# Reshaping a minibinder against a DUF1330 protein

The target was a DUF1330 domain-containing protein from Pseudomonadota. Its binding site combined a helical face, neighbouring strands and a few loop residues.

Target sequence: MSIEPTDEQLAALVERDGGGPINMLNLLKFKDLATYPDGSDADLSGRDAYLRYGVKVAELIAALGGAFVFSSEANTLVVGQSDLDWDMVVIVNYPSVQAFLEMTESQAYQDLYVHREAGLESQILLQC

Starting 64-residue minibinder: GRLRELEFEVSGDEEVIKQSKFLISTFYNVDEDEVRAEDDDDDDDDRVILRLRDEDGNPILVPN

Structure prediction before any mutation:
């Protein structure tokens, strides 16, 4: 899925794991309006819906020893080409690949997913 | 779009509040000190509401 890793991408992440802390670079593209499955909050922007997820997942990230280390609007493409005008660049530090995977597999994370799906149009997630 | 007020309910943990203020401020292009934690000292729950306030305490409204 365009907002979740494929099995092949997860296998590569695990295979290339160096065992130490990682940074996850996020490029985020929001929907114009939120699309919740039950039709609620139809006047909420995608950015607003995504941040419902974002502030709650910050709690999970802090609990596992991670942190948001960079967050900014993505403004001007100076070099290169992209099919999308990305909205945000966010970098999250995790203690390990395993910590990241355990978080995304947790029930607490899965309970927040509805907000992420309602607000997020597309994502690149690049492990650094 | 329409202008509107936003609020976010988060844990009262200081690190969570700090990270949430960081995220919210960058998502809406406001200063971190314009993201205000509004909590009731009489209340035992760990809930904190974050709202956007200007330096006079008035709501900062965001477009859709």
């Amino acid at each position: 899925m365009s907002i979740e890793p494929t099995d092949e991408q997860l296998a590569a992440l695990v295979e290339r794991d160096g065992g130490g802390p990682i940074n996850m670079l996020n490029l985020l593209k929001f929907k114009d309006l939120a699309t919740y499955p039950d039709g609620s909050d139809a006047d909420l922007s995608g950015r607003d819906a995504y941040l419902r997820y974002g502030v709650k997942v910050a709690e999970l990230i802090a609990a596992l020893g991670g942190a948001f280390v960079f967050s900014s609007e993505a403004n001007t493409l100076v070099v290169g080409q992209s099919d999308l005008d990305w909205d945000m660049v966010v970098i999250v530090n995790y203690p390990s690949v395993q910590a990241f995977l355990e978080m995304t597999e947790s029930q607490a994370y899965q309970d927040l997913y509805v907000h992420r799906e309602a607000g997020l149009e597309s994502q690149i997630l690049l492990q650094c | 779009g329409r202008l509107r007020e936003l609020e976010f309910e988060v844990s009262g943990d200081e690190e969570v509040i700090k990270q949430s203020k960081f995220l919210i401020s960058t998502f809406y292009n406001v200063d971190e000190d314009e993201v205000r934690a509004e909590d009731d000292d009489d209340d035992d729950d760990d809930r904190v509401i974050l709202r956007l306030r200007d330096e006079d305490g008035n709501p900062i409204l965001v477009p859709n």

The target's helical face ran from R47 to A62, while its strands contributed F30, M88 and the stretch from A67 to E73. The binder met this surface mainly with its first strand and helix. Structures and binding changes alike were computed rather than measured, and reflect how a model judged each variant's interface. Every swap was made in the binder, and each variant was built on and compared with the running best.

## 1. R4→V/Q19→E/F22→G

In our computational screen, R4→V/Q19→E/F22→G was predicted to weaken binding sharply. No reliable bound structure emerged. Binder Q19 had hydrogen-bonded to the backbone of target F68, and F22 had rested against target F68, F70 and S71. Glycine removed that bulk and tends to destabilize helices, but the swaps' effects could not be separated.

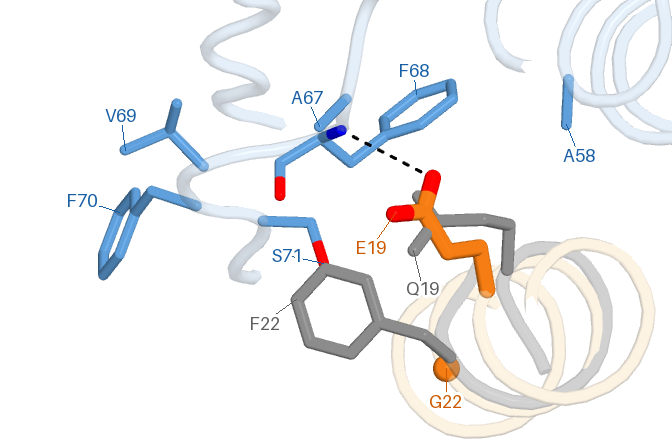
Q19→E/F22→G near target F68, F70 and S71, with old side chains gray, new ones orange and target residues blue. Throughout, dashed lines are the polar contacts of just the one model drawn; the text follows the consensus of the predictions, so the two can differ.

## 2. Q19→Y/T26→S

The modelled interaction benefited from Q19→Y/T26→S. Binder Y19 traded glutamine's hydrogen bond for packing against target A62, A67 and F68, a nonpolar patch plausibly suited to a ring. Binder S26 kept threonine's hydrogen bond to target S71. The pair was carried forward as the running best.

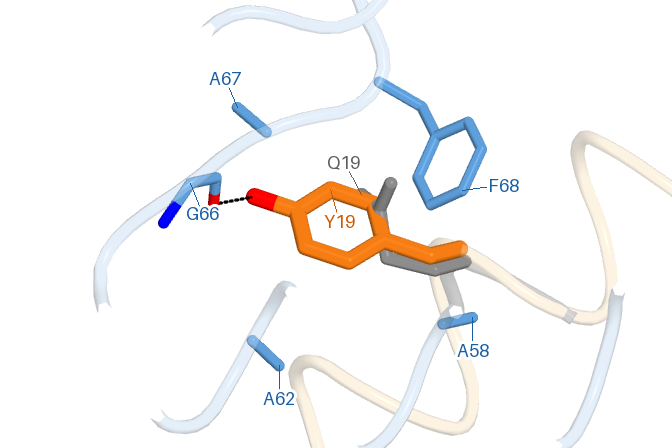
Q19→Y beside target A62, A67 and F68.

## 3. Y19→W/R47→L

Predicted binding stayed level with Y19→W/R47→L. Tryptophan still lay against target A67 and F68 but lost A62. Replacing the binder's R47 removed both a salt bridge to target E59 and a like-charge approach to target K56, effects that may have cancelled. Neither swap was kept.

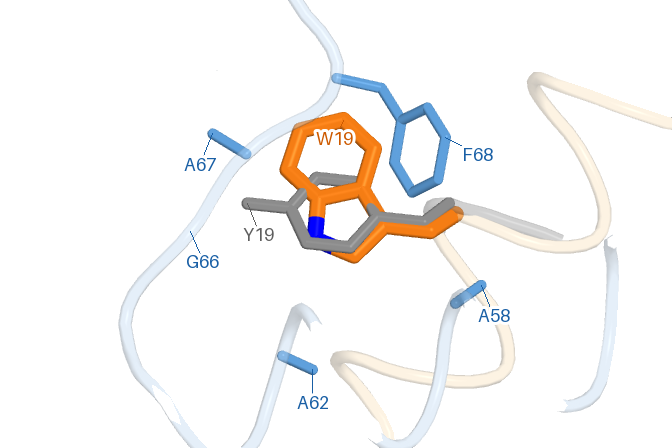
Y19→W beside target A62, A67 and F68.

## 4. L6→F/E9→D

The L6→F/E9→D variant was predicted to bind more loosely than the running best. Binder D9 preserved the backbone hydrogen bond to target K56. Binder F6 reached target L51, but F8 exchanged L51 for target R52, and V10 lost target V55. The added ring may have disturbed the strand's fit, though neither swap was tested alone.

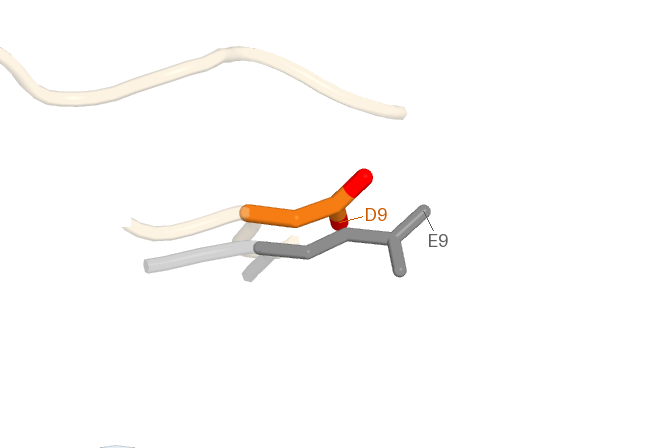
E9→D, with no target residue close enough to be drawn.

## 5. Y19→F/F22→S

Our screen predicted much weaker binding for Y19→F/F22→S. Binder F19 retained only target F68. Binder S22 made no lasting contact where phenylalanine had covered target F68 through S71. A small polar group probably left that strand surface uncovered, although either swap could have contributed.

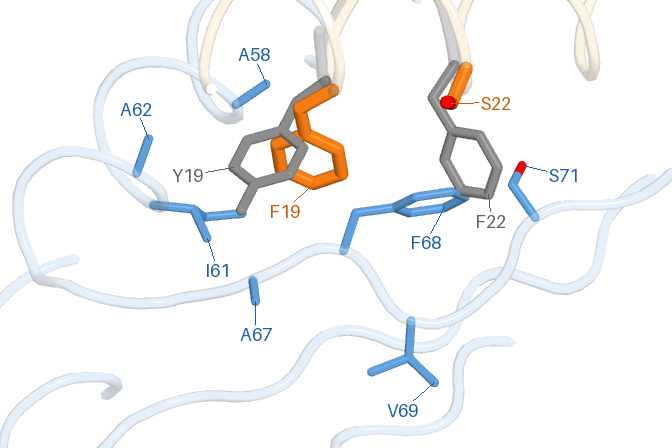
Y19→F/F22→S near target A62, A67, F68, V69 and S71.

## 6. F22→L

The computed interaction benefited from F22→L alone. Leucine stayed against target F68 and S71 but gave up V69 and F70, so broader contact did not explain the gain. It may have offered enough nonpolar bulk with an easier fit, and it favors helices. This variant became the running best.

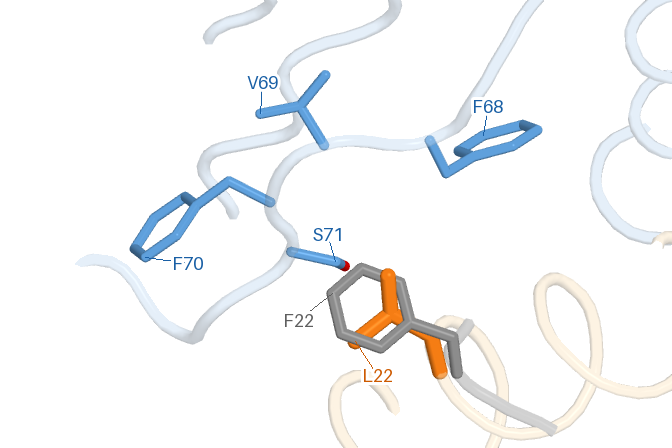
F22→L beside target F68, V69, F70 and S71.

## 7. F8→L/Y28→K

Given F8→L/Y28→K, predicted binding dropped steeply. The binder could not be placed with confidence. Its F8 had covered target L51 and V55, while Y28 had leaned on target R47 and L51 and hydrogen-bonded to D48. Both rings around L51 went at once, leaving their separate roles unclear.

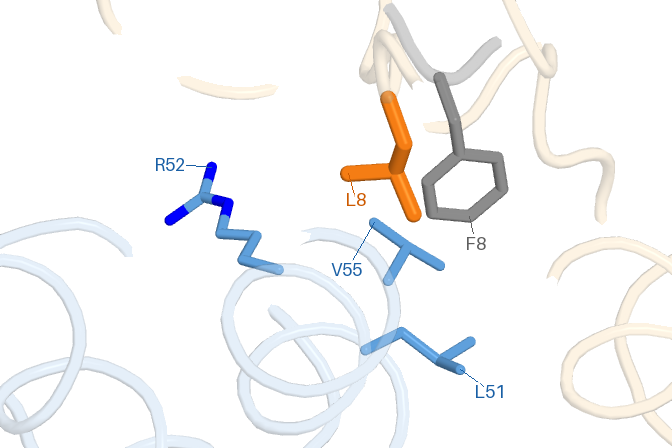
F8→L near target L51, R52 and V55.

## 8. F8→L/S11→E

The model rated F8→L/S11→E a looser binder than the running best. Binder L8 still touched target L51 and V55, though with a smaller side chain. Binder E11 kept the backbone hydrogen bond to target E59 but brought a negative charge close to it. Reduced packing, repulsion or both could have been responsible.

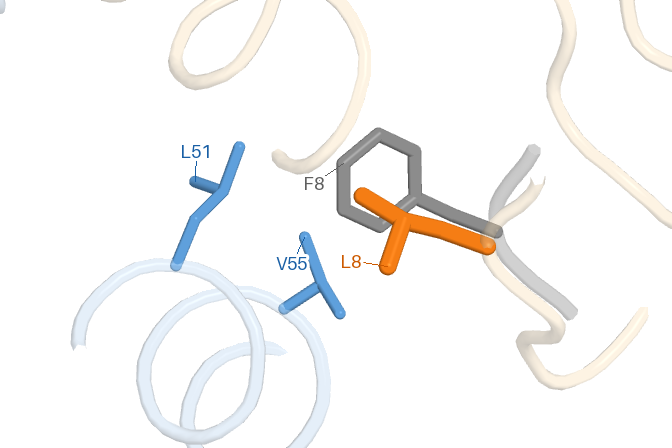
F8→L beside target L51 and V55.

## 9. Y19→G

In the screen, Y19→G was predicted to weaken binding. Glycine lost target A62 and A67 and only grazed F68, and the salt bridge from binder R47 to target E59 also vanished. This lone swap suggested that tyrosine helped by covering the patch, by steadying the helix, or both.

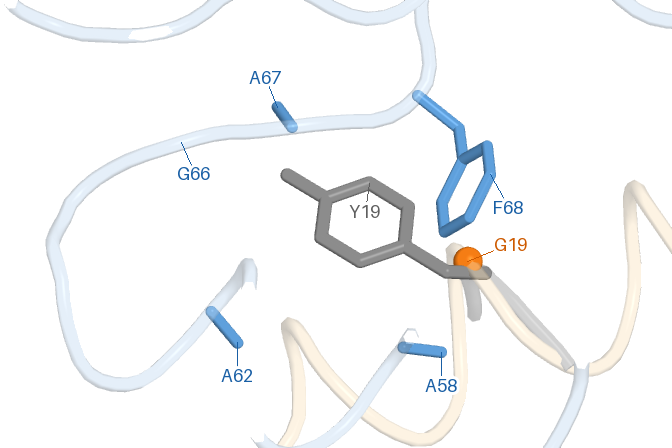
Y19→G near target A62, A67 and F68.

## 10. F27→Y

The predicted interaction suffered with F27→Y. The ring still sat among target F30, Y50, L51 and M88. It stopped packing against target R47, although the backbone hydrogen bond there survived. The added hydroxyl probably suited this largely hydrophobic pocket poorly, since burying a polar group is costly.

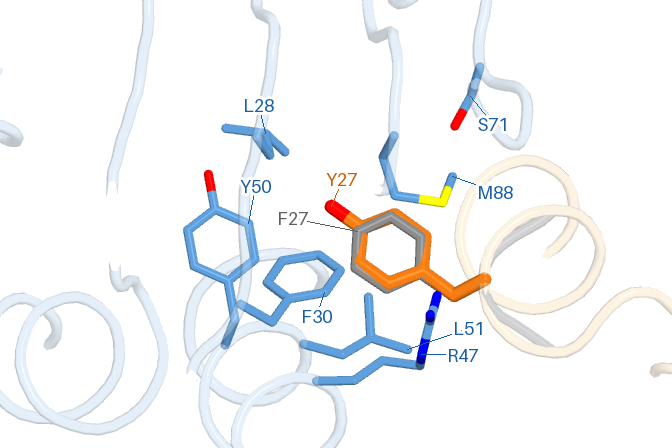
F27→Y among target F30, R47, Y50, L51 and M88.

## 11. D13→E

Modelled binding held level with D13→E. Neither side chain at this binder loop position made steady contact with the target, so lengthening the acid presumably mattered little. The running best stayed in place.

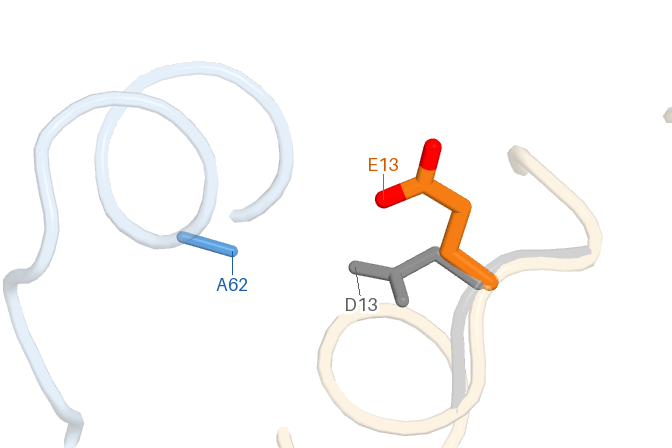
D13→E near target A62.

## 12. Y19→L/S26→A/N29→Q

The Y19→L/S26→A/N29→Q variant was expected to bind far more loosely. It yielded no trustworthy complex. The swaps removed the ring over target A62, A67 and F68, took away the hydroxyl that bonded to target S71, and lengthened a loop residue that had touched target E73. No single swap could be blamed.

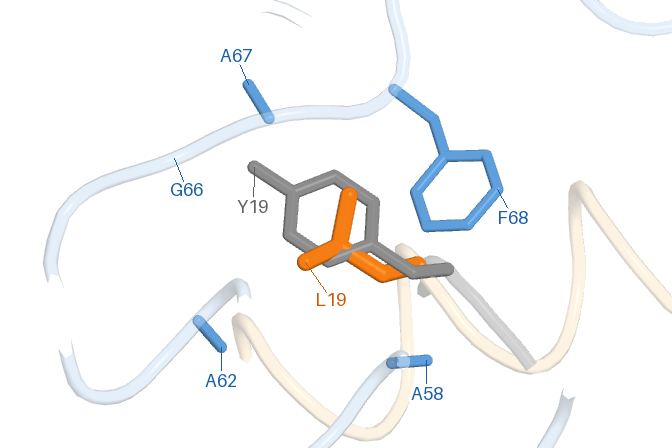
Y19→L near target A62, A67 and F68.

## 13. S20→A/Y28→K/E34→H

Our screen predicted stronger binding for S20→A/Y28→K/E34→H. Binder K28 formed a salt bridge with target D48 in place of tyrosine's hydrogen bond, and still packed against target L51. Lysine plausibly suited this spot by pairing a nonpolar stem with a charged tip. Binder A20, like serine, only brushed target V55, and H34 made no steady contact. The credit could not be divided, and all three swaps entered the running best.

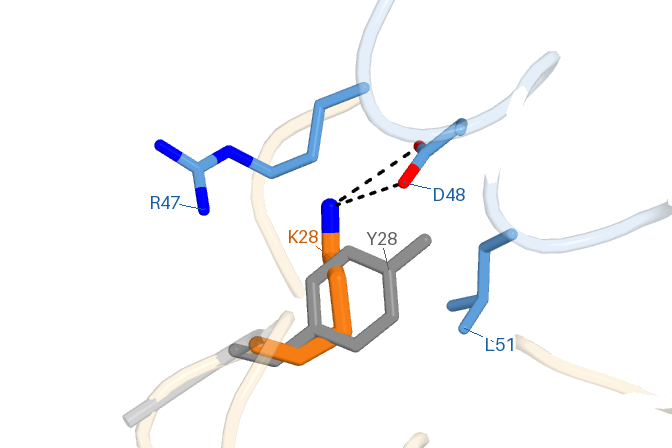
Y28→K beside target R47, D48 and L51.

## 14. F8→L

The modelled interaction suffered badly from F8→L alone. Leucine touched target L51 and V55 and added R52. Elsewhere, however, binder R4 lost its salt bridge to target D48, and binder F27 lost its backbone hydrogen bond to target R47. The ring at position 8 may therefore have helped seat the whole binder, consistent with the predicted losses in variants 7 and 8.

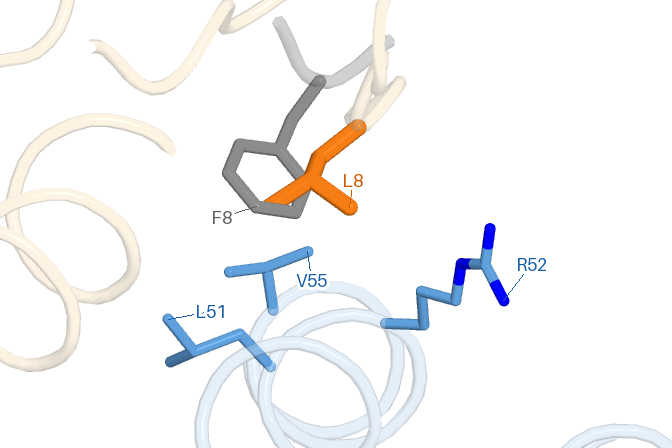
F8→L beside target L51, R52 and V55.

## 15. G1→Q/S11→E

Computed binding fell steeply with G1→Q/S11→E. No dependable bound arrangement was found. Binder G1 had made no steady target contact, and S11 had bonded to target E59 through the backbone. Those earlier contacts did not explain so large a loss.

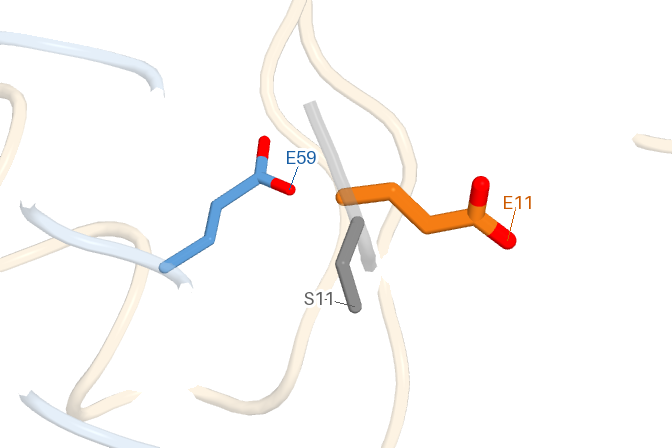
S11→E near target E59.

## 16. S11→E/D40→S

The S11→E/D40→S variant was predicted to bind on par with the running best. Binder E11 kept the backbone hydrogen bond to target E59, and position 40 had no steady contact before or after. Glutamate at position 11 was thus tolerated here, which argued against blaming it alone for earlier losses. Neither swap was kept.

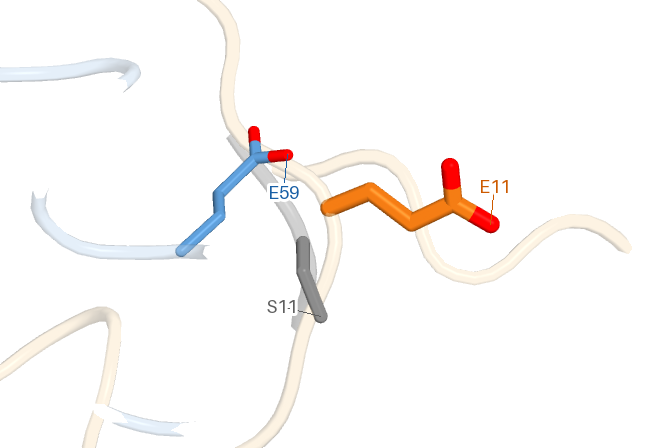
S11→E beside target E59.

## What this target wants

The best design overall was variant 13, carrying Q19→Y/S20→A/F22→L/T26→S/Y28→K/E34→H. It had a confidently modelled interface and was predicted to bind far better than the start.

Final sequence: GRLRELEFEVSGDEEVIKYAKLLISSFKNVDEDHVRAEDDDDDDDDRVILRLRDEDGNPILVPN

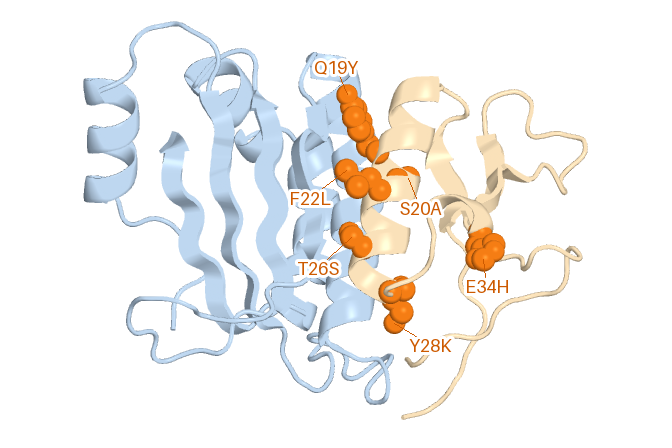
The whole final complex, with the target pale blue, the binder pale orange and side chains that differ from the start as orange spheres.

The predictions favored a hydrophobic centre: phenylalanine at binder position 8 over target L51 and V55, and phenylalanine at 27 among target F30, Y50, L51 and M88. Near target F68, they favored a large ring such as tyrosine at binder position 19, and leucine over phenylalanine at 22.

Around that centre, the best model placed a small hydroxyl side chain at binder position 26 against target S71, and lysine at 28 against target D48, though neither was tested alone. Binder R2 and R4 paired with target D43 and D48, while positions 9 and 11 made backbone hydrogen bonds to target K56 and E59.

The predictions argued against leucine at binder position 8, glycine at 19 and tyrosine at 27. Less directly, they also disfavored a tiny or polar residue at 22.